Student: The target is a clan AA aspartic protease from Armatimonas sp., possibly just one domain of it: MRISGSVSALSAEVTLSLVLSAGNRRDVAFVVDTGFLGALALPEADLERLGWRVFGQTEATLADGSSCTTLVYEARVAWGEGVLRVAALAMGDRPLLGTALLEECHLGIDFTEGGTVQITPLTR

The starting nanobody, numbered sequentially along its chain, is: QVQLVESGGGLVQAGGSLRLSCAASGFTRHIQFMYWYRQAPGKEREWVAAILLRYGITEYADSVKGRFTISRDNAKNTVYLQMNSLKPEDTAVYYCYVYNGGDYWGQGTQVTVSA

Backbone model:
């Protein structure tokens, strides 16, 4: 399994293949955010267009340190050779990939313009 | 080998309680969603409860709200279904379910509620 992307303006981005409720797939760029402990976060407008169901809501911490209640969607994402069902929080203005999806992975980032971003399984 | 193993089923009188367990093994990563379904004889399998393990968010079918509670023990990779105030219409085989690259179902555990 290998997920790849690049650095642009010091932002480490990868493309994830989202599995939509209709069964088709859409490639979406995600910023890798090791400070976000969830799996995925996407702007609410983007989530409304993906067709995933709302599972509930939870408290989320905003960039300014304040808390808000945010909707949680049942997301489906291609990950390695399978599809995972993960929580996607309806928050922010950019899609984020968090540490809950990076479990058991090595994240490599070359922080230069056009530098490589790679997510690979840890060797046990 | 990915496995889901249910236990805790049995025979109980109406008004009684049972606690079902679902132990998950063989998954390489923490599962985020786990579900309980049930199937009565001659009926289609129906959803009962769900839990989002990371946030502890739970969801229940209307027919079981207030009587059933889903909970978790992440250290044991185990989910529980506490069933209180059981009714004869709760009689069914209860299955735990995960979607992870496909559908994974446990073998099921029989719950029988006598009048």

Tutor: Every structure and every effect on binding here is a computed prediction, not a measurement.

Student: The first trial is R29G, in the binder's CDR1. What happens?

Tutor: It ranks about the same, so the starting design remains the running best. R29 lies against target L84 and L101 and hydrogen bonds to the backbone of helical residues A100 and L101. Glycine holds no lasting contact. Binder H30, however, trades its hydrogen bonds with target E103 for contact and a backbone hydrogen bond with L101, which may compensate.

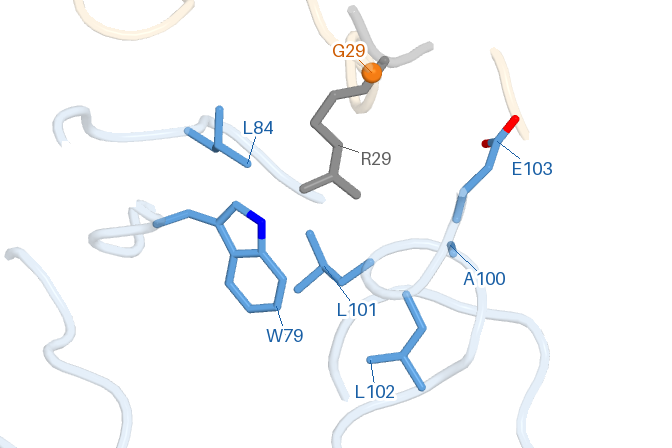
R29G beside target L84, A100 and L101, with the old side chain gray, the new one orange and target residues blue. Only one of the repeated predictions is pictured each time, with dashes for its possible hydrogen bonds; a bond that most other predictions lack is treated as absent in the text.

Student: What about R54N, in CDR2?

Tutor: Predicted affinity is essentially unchanged, and R54 stays. The arginine reaches a target loop, touching L37 and G38 and hydrogen bonding to the L37 backbone. The shorter asparagine only grazes target A100, so those loop contacts seem to contribute little.

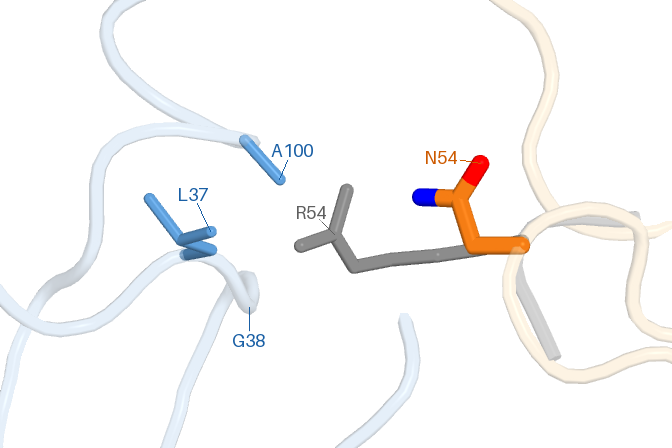
R54N with target L37, G38 and A100.

Student: And A50V, also in CDR2?

Tutor: That ranks worse. Both alanine and valine touch F55, on a target strand, but with valine present, binder F33 loses contact with target A87. The branched side chain may crowd a snug spot and nudge its neighbors.

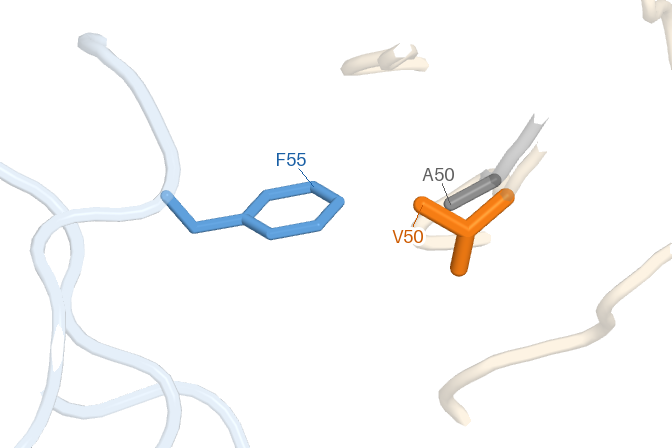
A50V next to target F55.

Student: How does F33L fare, in CDR1?

Tutor: It is a poorer predicted binder. F33 spans target strand residues F55, E74, R85, V86 and A87. Leucine keeps all but A87, and binder Q32 also loses its hydrogen bond to the A87 backbone. Leucine is still hydrophobic, but the broad ring probably covers this surface more fully.

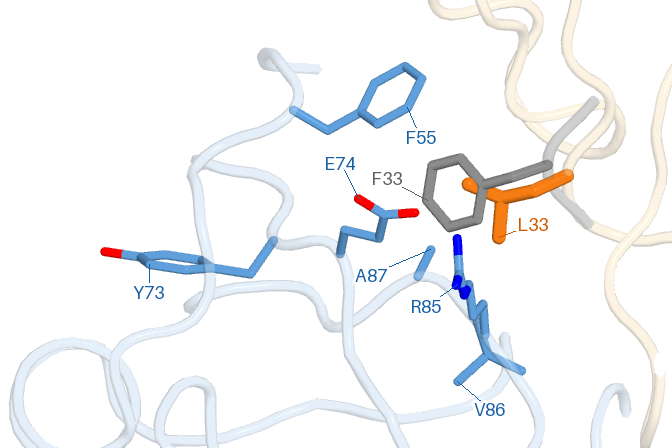
F33L among target F55, E74, R85, V86 and A87.

Student: What does I57F do in CDR2?

Tutor: Predicted affinity falls sharply. I57 nestles against target F55 and V72, a hydrophobic patch suited to an aliphatic side chain. With phenylalanine, the nanobody cannot be placed reliably, so there are no new contacts to interpret. The ring may simply be too large.

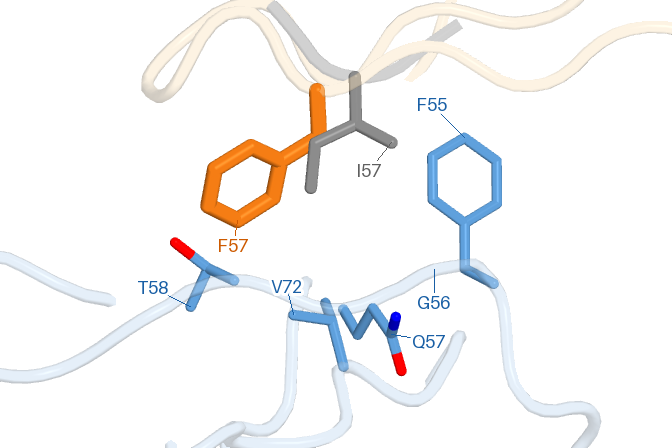
I57F near target F55, G56 and V72.

Student: And L52Y, in the same loop?

Tutor: It ranks far worse. L52 contacts target F55 and A87, while the tyrosine variant has no trustworthy predicted arrangement on the target. A plausible inference is that there is too little room here for a long, rigid aromatic side chain.

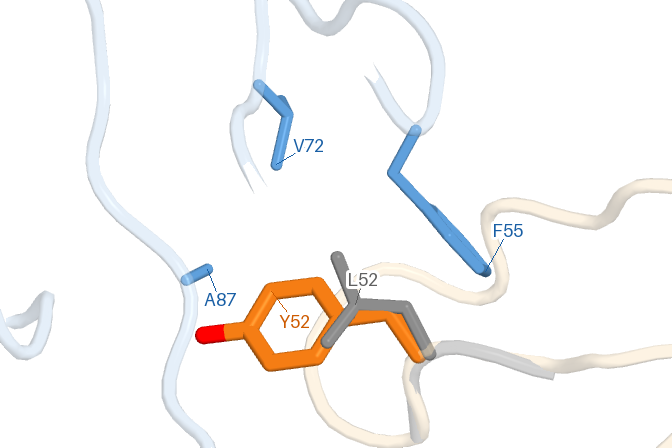
L52Y with target F55, V72 and A87.

Student: What comes of Y35H, in CDR1?

Tutor: Predicted affinity falls. Y35 hydrogen bonds to target E74 and R85, which suits a hydroxyl able to both donate and accept. Histidine is polar too, but apparently too short: it makes no stable contact with the target. Binder F33 also slips off target A87.

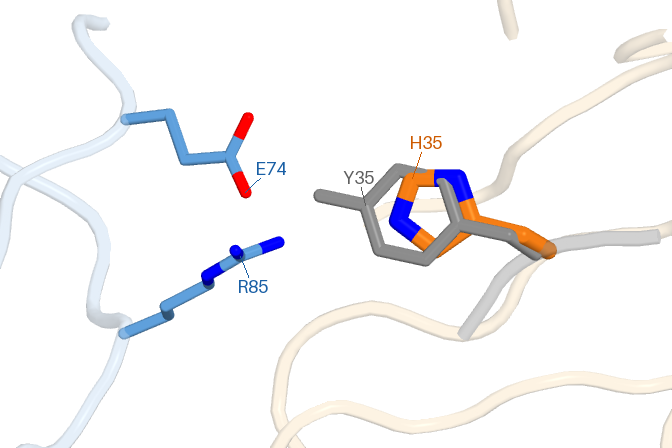
Y35H facing target E74 and R85.

Student: Does Y99H, in CDR3, behave similarly?

Tutor: No, its ranking holds about level, and it is not adopted. Y99 rests against target V83 and R85. Histidine still touches R85 and hydrogen bonds to the V83 backbone, while binder R54 loses contact with target G38. This looks like an even exchange, suggesting that tyrosine is not essential here.

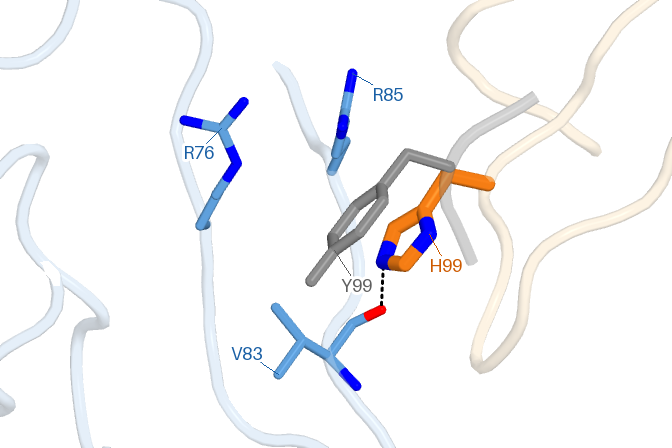
Y99H beside target R76, V83 and R85.

Student: What about L52D, in CDR2?

Tutor: There is no clear change in predicted affinity, so the starting design is still the running best. Aspartate keeps leucine's contact with target F55 but not with A87. Binder Q32 now touches A87 instead of hydrogen bonding to its backbone, and binder I57 gains target G56. Given L52Y, size seems to matter more here than hydrophobicity.

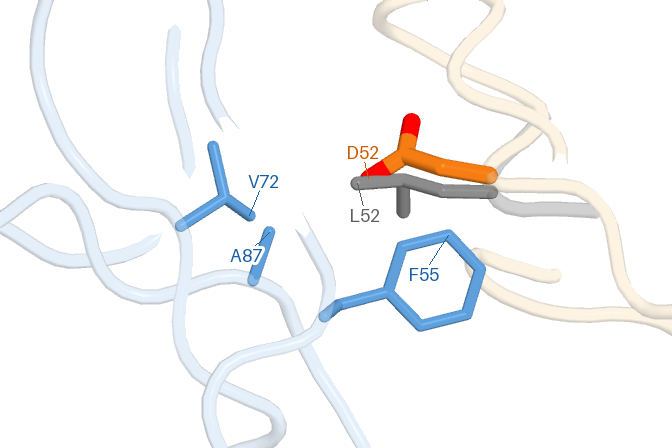
L52D with target F55, V72 and A87.

Student: How does H30R do in CDR1?

Tutor: It ranks much the same and is set aside. H30 touches E103, in a target loop, and hydrogen bonds to it through both backbone and side chain. Arginine keeps the contact and the backbone bond and forms a salt bridge. The charges match, but if the pair is exposed, water may compete away the benefit.

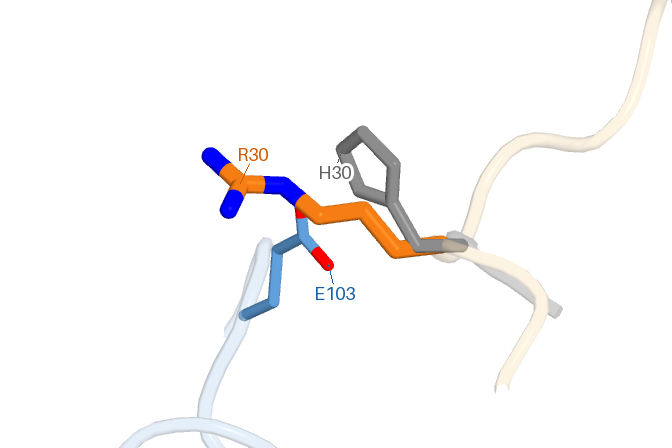
H30R next to target E103.

Student: And E59Y, in CDR2?

Tutor: That is a much poorer predicted binder. E59 forms a salt bridge with target loop residue R53 and leans against F55. Tyrosine removes the negative charge and adds bulk. The modelled complex becomes too uncertain to show which matters more.

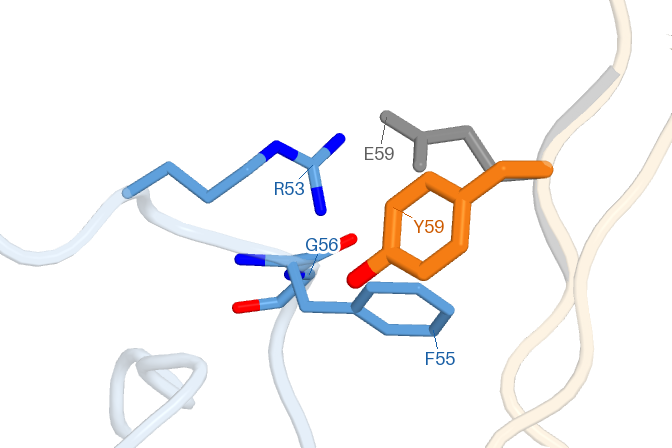
E59Y overlaid on the running best's pose, with target R53, F55 and G56.

Student: What happens with H30F?

Tutor: Predicted affinity rises, making this the new running best. Where histidine bonded to target E103, phenylalanine settles against W79, L84 and L101. Binder R29 shifts toward target E103 and E104 and loses its hydrogen bond to the L101 backbone, while binder R54 and Y55 lose some contact with L37 and A87, respectively. Covering a hydrophobic patch probably pays better than the polar pairing histidine or arginine offers.

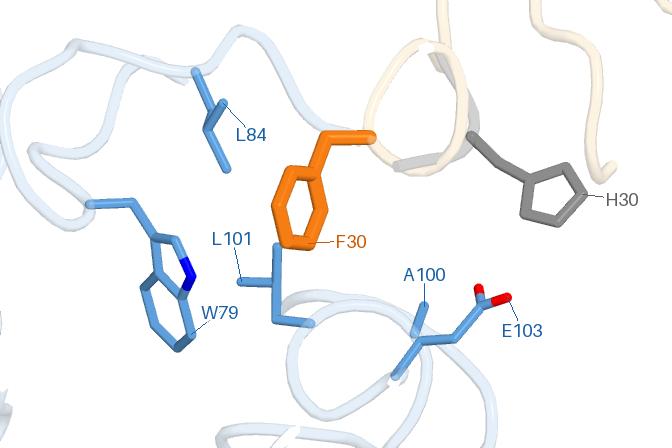
H30F with target W79, L84, L101 and E103.

Student: With H30F in place, what does Y99E do?

Tutor: It ranks better, so the running best becomes H30F/Y99E. In this background, Y99 hydrogen bonds to target R76 and touches V83 and R85. Glutamate still touches V83 and R85, forms salt bridges with R76 and R85, and adds a hydrogen bond between its backbone and that of R85. A negative charge likely suits these arginines better than tyrosine or histidine does. Elsewhere, binder Y35 gains contact with R85, R29 returns to target L84, and F30 leaves W79.

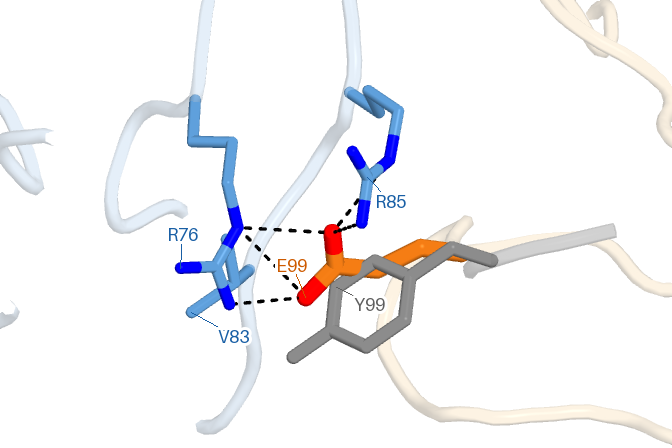
Y99E with target R76, V83 and R85.

Student: How does F33L fare on this running best?

Tutor: Again it is a poorer predicted binder. Leucine retains target F55, E74, R85 and V86 but misses A87, and a new contact between binder L52 and target V72 does not make up for the change. The same result in both backgrounds strengthens the case for the ring, and F33 stays.

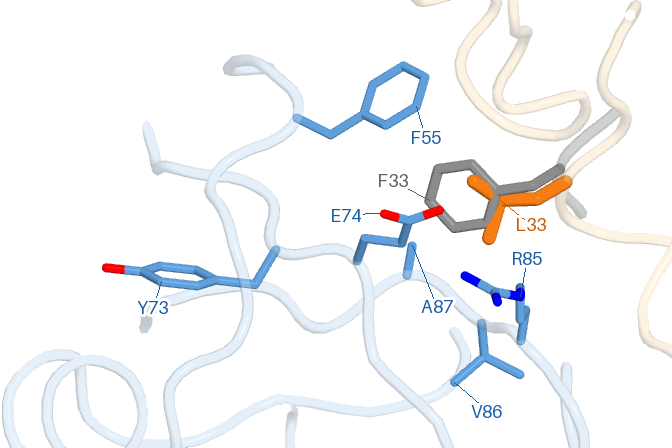
F33L in the H30F/Y99E design, among target F55, E74, R85, V86 and A87.

Student: And L52D on H30F/Y99E?

Tutor: This time predicted affinity rises, and H30F/L52D/Y99E becomes the running best. As before, aspartate keeps target F55 and gives up A87, so its own contacts do not explain the gain. The difference appears at binder F30, which gains contacts with target V86, A100 and L101. The smaller residue may let the nanobody seat that ring better, an option missing when position 30 is histidine.

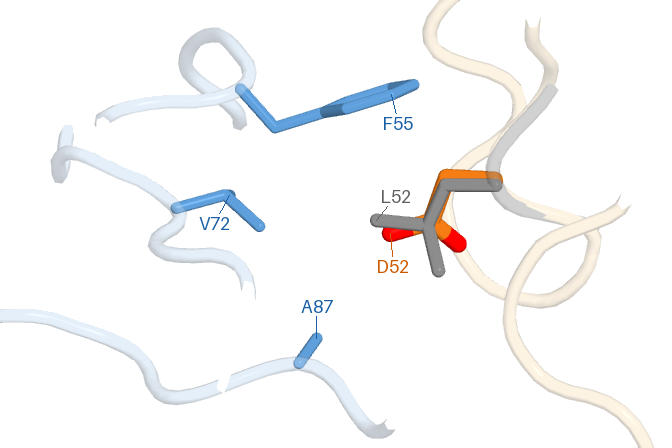
L52D in the H30F/Y99E design, near target F55, V72 and A87.

Student: What about Y55K, in the binder's CDR2?

Tutor: It ranks worse and is dropped. Y55 covers target strand residues T58, A87 and L89, whereas lysine touches only T58. Binder I57 also loses target G56 and V72, and binder E59 loses F55. A flexible, charged side chain is probably a poor cover for this largely nonpolar patch, and the ring may help steady the loop.

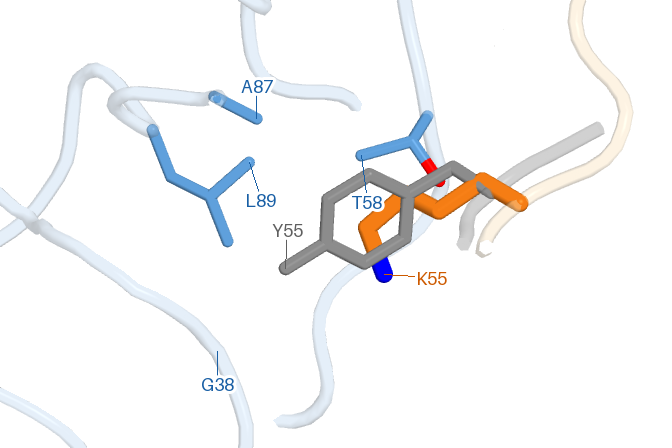
Y55K with target T58, A87 and L89.

Student: What does Y97P do, in CDR3?

Tutor: Predicted affinity falls. Y97 only brushes target R85, and proline has no persistent contact. Farther away, binder Q32 loses its hydrogen bond to the A87 backbone and E59 loses target F55, despite new contacts from binder R29 to E103 and Y55 to V72. Proline restricts the backbone and lacks an amide hydrogen, so it may distort the base of CDR3.

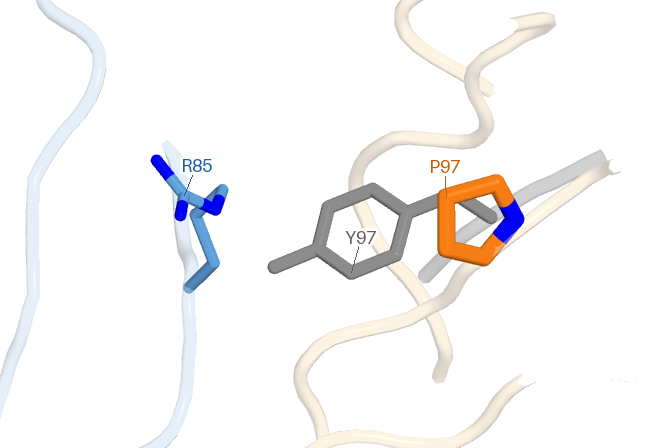
Y97P near target R85.

Student: Which design is best overall?

Tutor: H30F/L52D/Y99E, which ranks far better than the start and has a confidently predicted interface. Its sequence is: QVQLVESGGGLVQAGGSLRLSCAASGFTRFIQFMYWYRQAPGKEREWVAAIDLRYGITEYADSVKGRFTISRDNAKNTVYLQMNSLKPEDTAVYYCYVENGGDYWGQGTQVTVSA

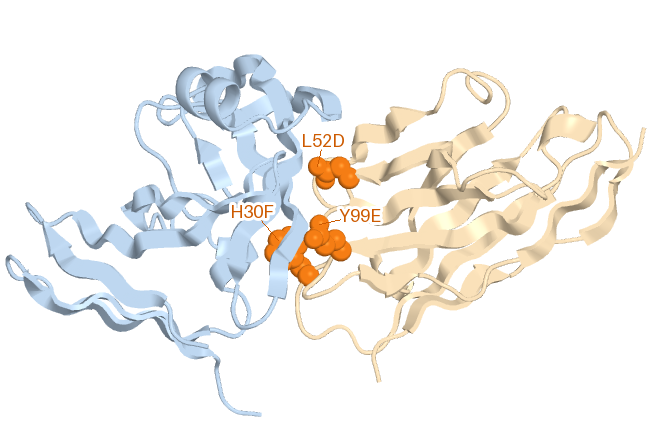
The whole final complex, with the target pale blue, the binder pale orange and the side chains that differ from the start as orange spheres.

Student: So what does this target want from a binder?

Tutor: The predictions favor close-fitting cover of its strand surface around F55, V72, A87 and L89. On the binder, that means aromatic rings at F33 and Y55, a small A50, an aliphatic I57 and a compact residue at 52, where aspartate helps once F30 and E99 are present. They also favor a hydrophobic ring at 30, against target V86, A100 and L101.

For polar contacts, they favor binder glutamates facing the target's arginines, E59 at R53 and E99 at R76 and R85, with Y35 long enough to reach E74. Backbone hydrogen bonds from binder Q32 to target A87 and from G101 to V83 are also present in the best design. The arginines at binder 29 and 54 look replaceable, at least in the starting design.

The changes to avoid, by these predictions, are extra bulk around target F55 at binder 50, 52, 57 or 59, smaller side chains at 33 or 35, lysine at 55 and proline at 97.